Student: The site on this zinc-finger domain-containing transcription factor from Burkholderiales mixes acidic, basic and greasy side chains. How can a nanobody suit them all?

Tutor: It has to cover nonpolar surface while finding partners for the polar groups it takes out of water. All the structures and binding effects here come from computation, with nothing measured.

Student: The target sequence is: MKKQACPLCFSDASFEFTSNPSGKFFSCLNCTEFFIDASSEKYIEDLPEVTKTECREKLSNLAKLQKKNSNFIIREPRNEERGGNGHGVAQTQMIAEWVERGYQI

The starting nanobody is: QVQLVESGGGLVQAGGSLRLSCAASGSIDDIYSMGWYRQAPGKQRDFLAVIRITGSTDYADSVKGRFTISRDNAKNTAYLQMNSLKVEDTAVYYCAADTIKYPFARYWGQGTQVTVSS

The predicted pose of the binder on its target:
């Protein structure tokens, strides 16, 4: 188990690398448990400071809700989830959702 | 896609009260937050209030103490209780929602007119 400041709230956290799906599965003292892939972690880190703060707060609040039998997943969008050419919906760069344990993301 | 429909707007005398409703529908799994904004002719759209799935709220200083936002999660509906209305509250009121799955997407309703007469 590796140690890192939580990418969402900066509290002490630990993580394990995963391969199905590929990314990090965090155990955070504040946010509890969540998965984040490398693309999403970098995307959040590269946001302007005000936007980054709002994004981290939203994701932390969601992870804390701990939906029954589900993992909170923060990941790169699939091609069909990107949008952005339809006017009125910005192109999506990151997906956050609960996925039942055992389901592929 | 989330669709938002405001209702409850209309004409009210100064000092009166009005309750706005915003119902969310469409491809909604979970709504992270719902909020209210308003826009008077020739002015920018102003933030009024927001309520989050956690229950936390924020208000613009101009309406704090007079307006109350609430949420019925089972109906995916937010309410804005507006008390002690003033002529300067006259505007089109817009509902906005942020979703969980698309954390940066914000959806808007069509607006509902509120007119406060002296």
């Amino acid at each position: 188990m590796k140690k890192q400041a939580c990418p969402l709230c900066f509290s002490d956290a630990s993580f394990e690398f995963t391969s199905n799906p590929s990314g990090k599965f965090f155990s955070c003292l504040n946010c509890t448990e969540f998965f984040i892939d490398a693309s999403s972690e970098k995307y959040i880190e590269d946001l302007p400071e005000v936007t980054k703060t709002e994004c981290r707060e939203k994701l932390s609040n969601l992870a804390k809700l701990q939906k029954k039998n589900s993992n909170f997943i923060i990941r790169e969008p699939r091609n069909e989830e990107r949008g952005g050419n339809g006017h009125g919906v910005a192109q999506t760069q990151m997906i956050a959702e609960w996925v039942e344990r055992g389901y592929q993301i | 896609q989330v669709q938002l429909v405001e209702s409850g707007g209309g004409l009210v005398q100064a000092g009166g009260s009005l309750r706005l409703s915003c119902a969310a529908s469409g491809s909604i799994d979970d709504i992270y937050s719902m909020g209210w904004y308003r826009q008077a002719p020739g002015k920018q759209r102003d933030f009024l209030a927001v309520i989050r799935i956690t229950g936390s709220t924020d208000y613009a200083d101009s309406v704090k103490g007079r307006f109350t936002i609430s949420r019925d999660n089972a109906k995916n509906t937010a309410y804005l209780q507006m008390n002690s209305l003033k002529v300067e509250d006259t505007a089109v009121y817009y509902c906005a929602a942020d979703t969980i799955k698309y954390p940066f997407a914000r959806y808007w309703g069509q607006g509902t007119q509120v007119t406060v007469s002296s």

Tutor: We number each chain sequentially, without an antibody scheme. Each trial makes one substitution in the parent sequence, the best design so far. The first parent has no reliably predicted pose.

Student: What's changing the binder's aspartate 30 to serine, in CDR1, likely to do to binding?

Tutor: Likely diminish it. Serine removes a negative charge, but neither version docks convincingly, so no contact explains the drop.

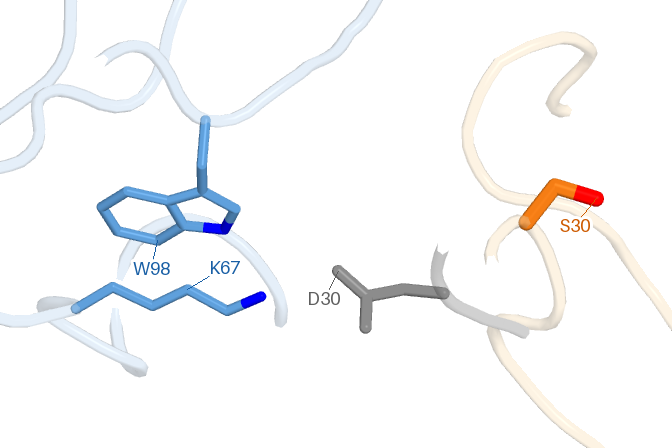
Aspartate 30 to serine near target Lys67 and Trp98, with the old side chain gray, the new one orange and target residues blue. Throughout, dashed lines are the polar contacts of just the one model drawn; the discussion ignores those that don't recur across predictions.

Student: If we swap lysine 101 to alanine, in CDR3, does the binder hold on any differently?

Tutor: Yes, it's predicted to lose some hold. A long, positive side chain shrinks to a methyl group, and the pose remains uncertain.

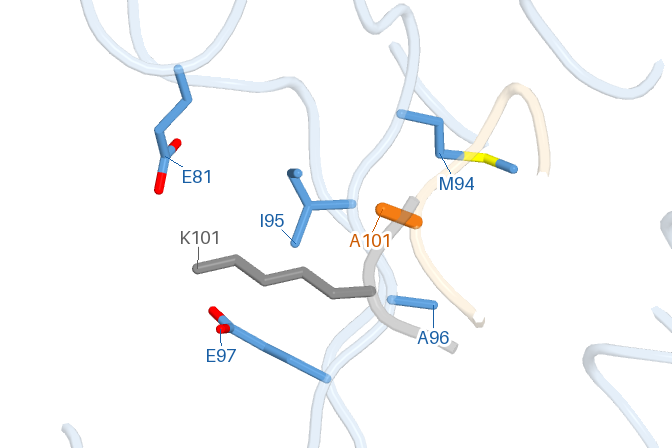
Lysine 101 to alanine, with target Glu81, Met94, Ile95, Ala96 and Glu97.

Student: Does lysine 101 to leucine reduce binding?

Tutor: Yes, in the prediction. Leucine offers nonpolar bulk in place of charge, but there's still no dependable pose to interpret.

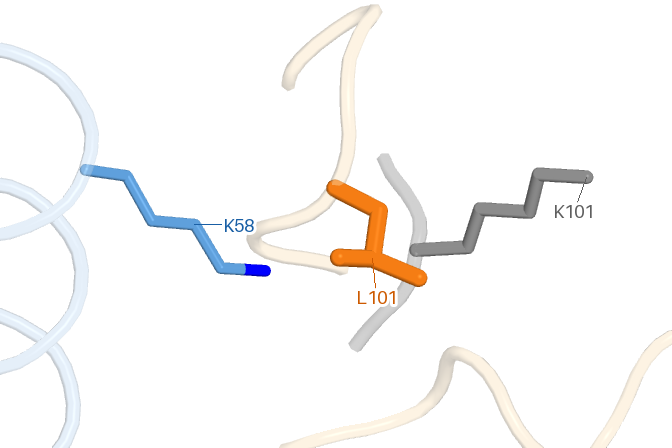
Lysine 101 to leucine near target Lys58, with the old binder laid onto the new pose.

Student: Would the aspartate 30 to leucine variant outcompete the parent sequence?

Tutor: No, it would be expected to lose. A greasy side chain leaves the docking unresolved, as the small polar one does, so the cause is unclear.

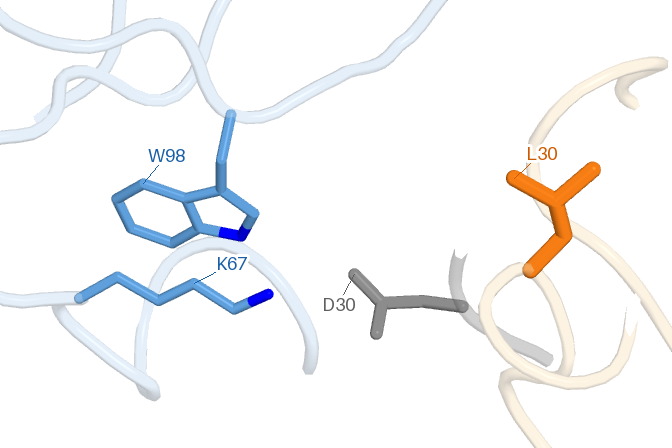
Aspartate 30 to leucine, with target Lys67 and Trp98.

Student: What's tyrosine 102 to phenylalanine, in CDR3, likely to do?

Tutor: Likely weaken binding. The ring stays and the hydroxyl goes, but without a trustworthy pose I can't name a lost partner. The starting design is still the parent.

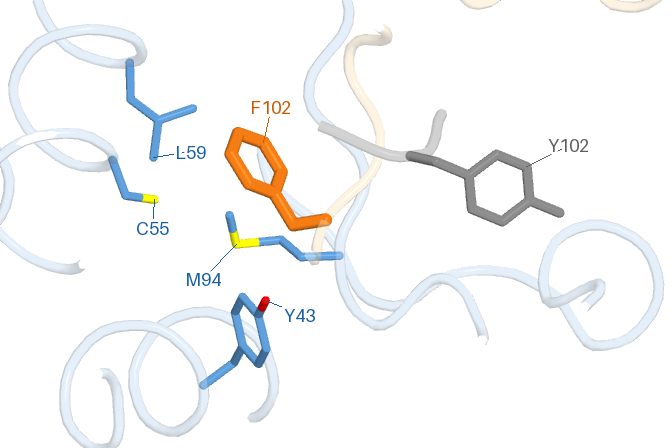
Tyrosine 102 to phenylalanine, with target Tyr43, Cys55, Leu59 and Met94 and the old binder laid onto the new pose.

Student: If we swap lysine 101 to arginine, does the hold change?

Tutor: Yes, it's predicted to hold on far better, and this becomes the parent sequence. A confident pose now appears. Arg101 forms salt bridges with the target's Glu81 and Glu97, rests against Ile95, and makes a backbone-to-backbone hydrogen bond with strand residue Ala96.

Lysine is positive too, so charge alone can't explain it. Arginine's broad guanidinium group donates hydrogen bonds in several directions, which probably lets it engage both glutamates despite the like charges of target Arg75 and Arg78 nearby.

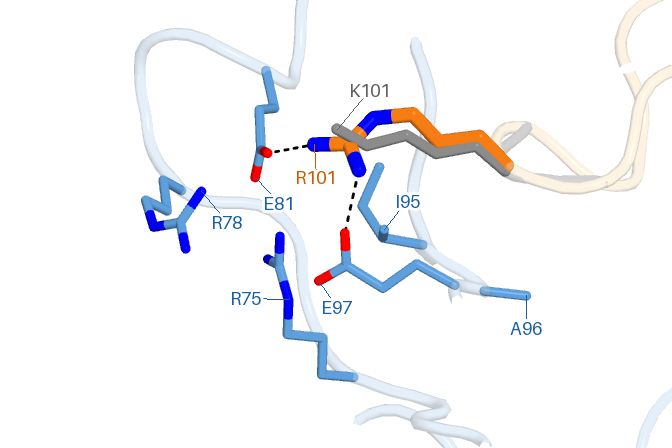
Lysine 101 to arginine, with target Arg75, Arg78, Glu81, Ile95, Ala96 and Glu97.

Student: Does aspartate 30 to glutamate reduce binding?

Tutor: Yes, computed binding falls, though the charge is kept and the side chain is just one carbon longer. Neither residue makes a lasting contact with the target, so the interface offers no explanation.

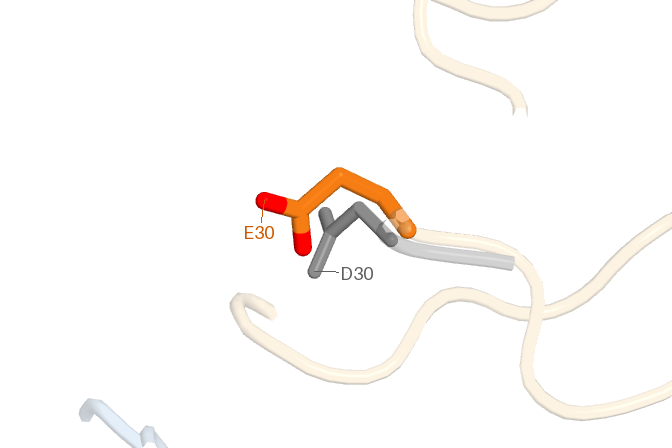
Aspartate 30 to glutamate, with no target residue close enough to draw.

Student: Would proline 103 to valine, in CDR3, outcompete the parent sequence?

Tutor: Yes, by a wide predicted margin, so it joins Arg101 in the new parent. Proline already touches target Met94 and hydrogen-bonds through its backbone to Lys58. Valine keeps both contacts, extends the packing to Leu59 and Ala96, and adds a backbone-to-backbone hydrogen bond with Met94. Proline has no amide hydrogen to donate, so valine plausibly supplies both a missing donor and a better nonpolar fit.

Elsewhere, the binder's Gln1 and Tyr102 gain hydrogen bonds to the backbones of target Asn85 and Glu81, respectively. Its Thr54 meets target Asn61, while its Phe104 leaves target Thr51.

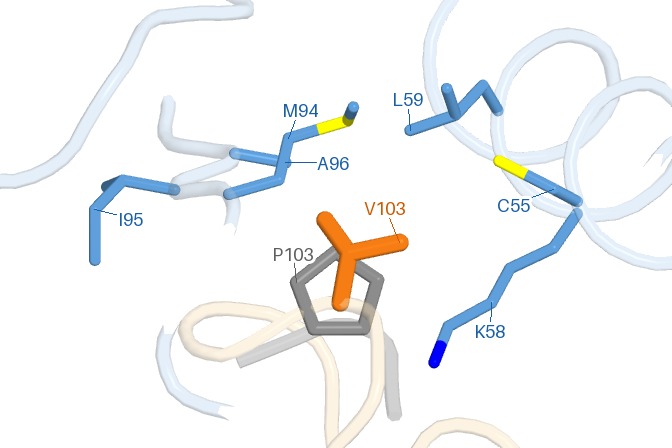
Proline 103 to valine, with target Cys55, Lys58, Leu59, Met94, Ile95 and Ala96.

Student: What's isoleucine 100 to lysine, in the same loop, likely to do?

Tutor: Likely diminish binding. Isoleucine lies against target Leu62 and Trp98, whereas lysine keeps only Leu62. A charged tip probably suits that greasy patch poorly. Binder Val103 picks up target Ile95, but Gln1 loses its bond to Asn85 and Tyr102 lets go of Glu81.

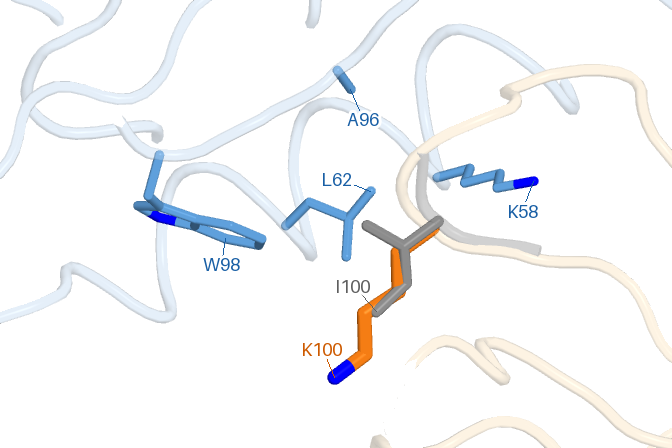
Isoleucine 100 to lysine, with target Lys58, Leu62, Ala96 and Trp98.

Student: If we swap arginine 101 to valine, does the binder hold on differently?

Tutor: Yes, its predicted hold is much weaker, and the pose becomes unreliable. Valine can neither reach nor pair with target Glu81 and Glu97. Alongside alanine, leucine and lysine, it suggests that this position needs arginine's combination of charge, reach and shape.

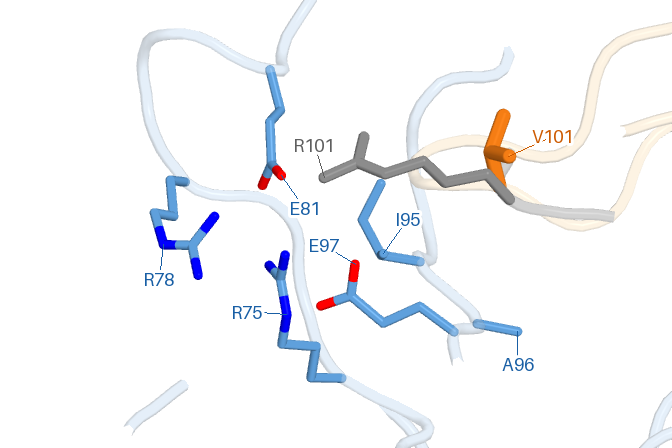
Arginine 101 to valine laid onto the earlier design's pose, with target Arg75, Arg78, Glu81, Ile95, Ala96 and Glu97.

Student: Does tyrosine 107 to asparagine, in CDR3, reduce binding?

Tutor: Yes, sharply in the prediction. Tyrosine both leans on and hydrogen-bonds to His87, in a target loop. Asparagine is also polar, but it keeps no stable contact, probably because it is shorter and has no ring. Gln1's bond to target Asn85 and Tyr102's contacts with target Glu81 disappear too.

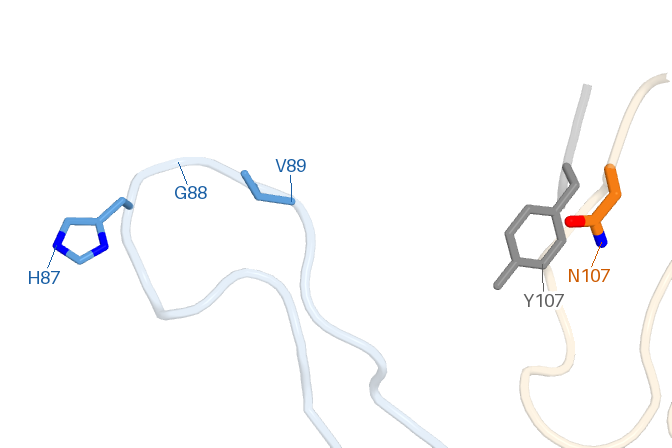
Tyrosine 107 to asparagine, with target His87, Gly88 and Val89.

Student: Would tyrosine 102 to glycine outcompete the parent sequence?

Tutor: No, it would be expected to lose heavily. Tyrosine lies against target Glu81, Thr92 and Ile95 and hydrogen-bonds to the Glu81 backbone. With glycine, no pose is convincing. Removing the side chain presumably takes away that packing and loosens the loop as well.

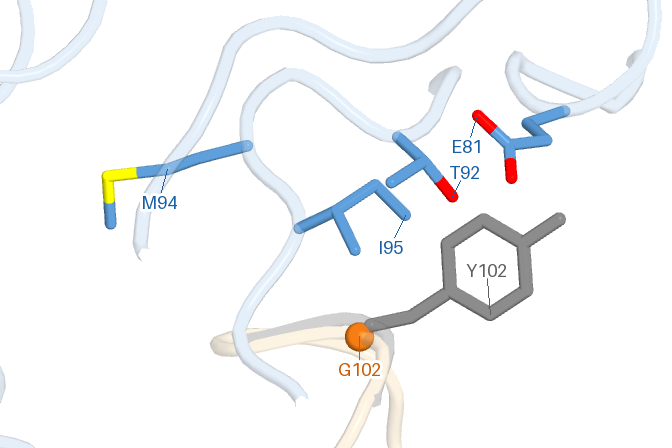
Tyrosine 102 to glycine, with target Glu81, Thr92, Met94 and Ile95.

Student: What's tyrosine 32 to phenylalanine, in CDR1, likely to do?

Tutor: Likely diminish binding a great deal. Both rings sit against Lys58, Asn61 and Leu62 on a target helix, but only tyrosine hydrogen-bonds to Asn61. The binder's Ile53 gains contact with target Leu65, while Thr54 leaves Asn61 and the bonds from Gln1 to Asn85 and Tyr102 to Glu81 vanish. The hydroxyl may therefore help position the whole binder.

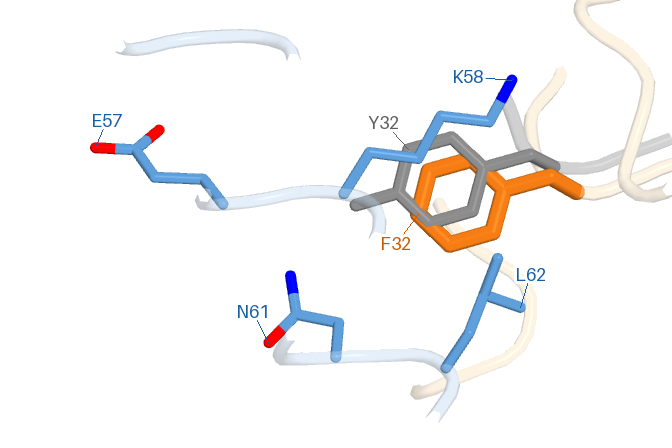
Tyrosine 32 to phenylalanine, with target Glu57, Lys58, Asn61 and Leu62.

Student: If we swap tyrosine 32 to histidine, does the hold change?

Tutor: Yes, the modelled hold is far weaker, with no reliable pose. Histidine can hydrogen-bond, but its smaller, more polar ring probably can't cover the helix and reach target Asn61 as tyrosine does. This spot seems to need ring and hydroxyl together.

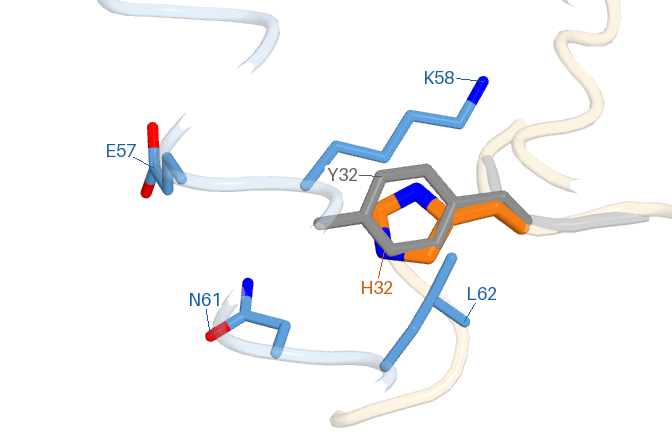
Tyrosine 32 to histidine laid onto the earlier design's pose, with target Glu57, Lys58, Asn61 and Leu62.

Student: Does tyrosine 102 to threonine reduce binding?

Tutor: Yes, the predicted loss is large. Threonine keeps target Thr92 but gives up Glu81 and Ile95. Binder Val103 also slips off Leu59 and Ala96, and Gln1 loses Asn85, although Phe104 regains Thr51. A hydroxyl on a short side chain seems insufficient. Since phenylalanine also fares worse, albeit in an uncertain pose, tyrosine's ring and distant hydroxyl may both matter.

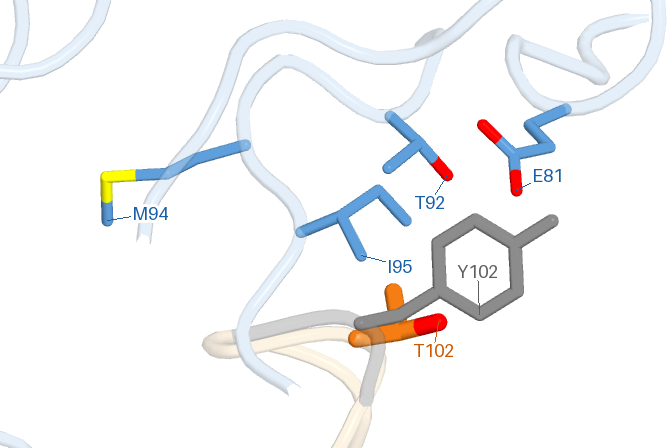
Tyrosine 102 to threonine, with target Glu81, Thr92, Met94 and Ile95.

Student: Would aspartate 98 to glycine, in CDR3, outcompete the parent sequence?

Tutor: No, it would be expected to fall far behind, and the pose is no longer dependable. Aspartate only grazes target Lys58, which hardly explains so large an effect. It may support the loop's shape or offer a helpful negative charge near that lysine, but both are guesses.

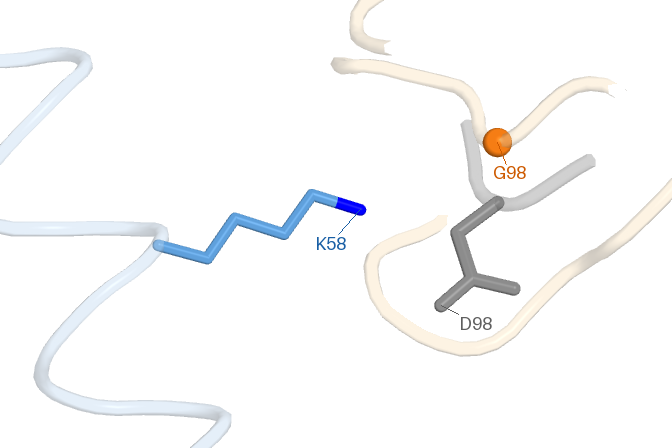
Aspartate 98 to glycine, with target Lys58.

Student: What's arginine 106 to lysine, also in CDR3, likely to do?

Tutor: Likely diminish binding. Arginine just brushes target Gln91, and lysine instead brushes Gly88 and Val89. Binder Val103 gains Ile95, but Tyr102 loses its hold on Glu81 and Phe104 leaves Gln91. The cost may be indirect, through a shift in the loop.

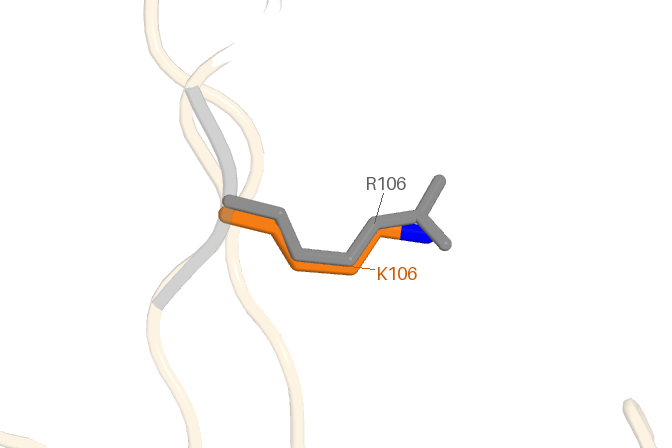
Arginine 106 to lysine, with no target residue close enough to draw.

Student: Which design comes out best overall?

Tutor: The one combining lysine 101 to arginine with proline 103 to valine. It has a confident modelled interface and is predicted to bind far better than the start.

Its sequence is: QVQLVESGGGLVQAGGSLRLSCAASGSIDDIYSMGWYRQAPGKQRDFLAVIRITGSTDYADSVKGRFTISRDNAKNTAYLQMNSLKVEDTAVYYCAADTIRYVFARYWGQGTQVTVSS

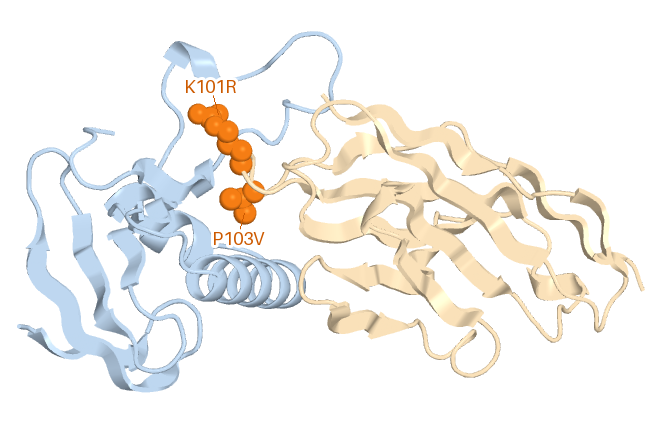
The whole final complex, with the target pale blue, the binder pale orange and the side chains that differ from the start as orange spheres.

Student: So what does this target want from a binder?

Tutor: The predictions favor a CDR3 that pairs its backbone with target Met94 and Ala96 while matching the surface on either side. That means arginine at binder position 101 for the two glutamates, and at 103 a compact nonpolar residue with a free amide hydrogen, such as valine. Ile100 covers target Leu62 and Trp98. Phe104 nestles among Tyr43, Leu47, Cys55, Gln91 and Met94, though no trial tests it.

They also favor tyrosines at binder positions 32, 102 and 107, each combining packing with a hydrogen bond, to target Asn61, the Glu81 backbone and His87, respectively. They argue against shrinking those tyrosines, dropping the hydroxyl at 32, putting lysine at 100, replacing Arg101 or restoring proline at 103. Even the binder's Asp30, Asp98 and Arg106, with little or no target contact, are better kept than exchanged for the alternatives tried.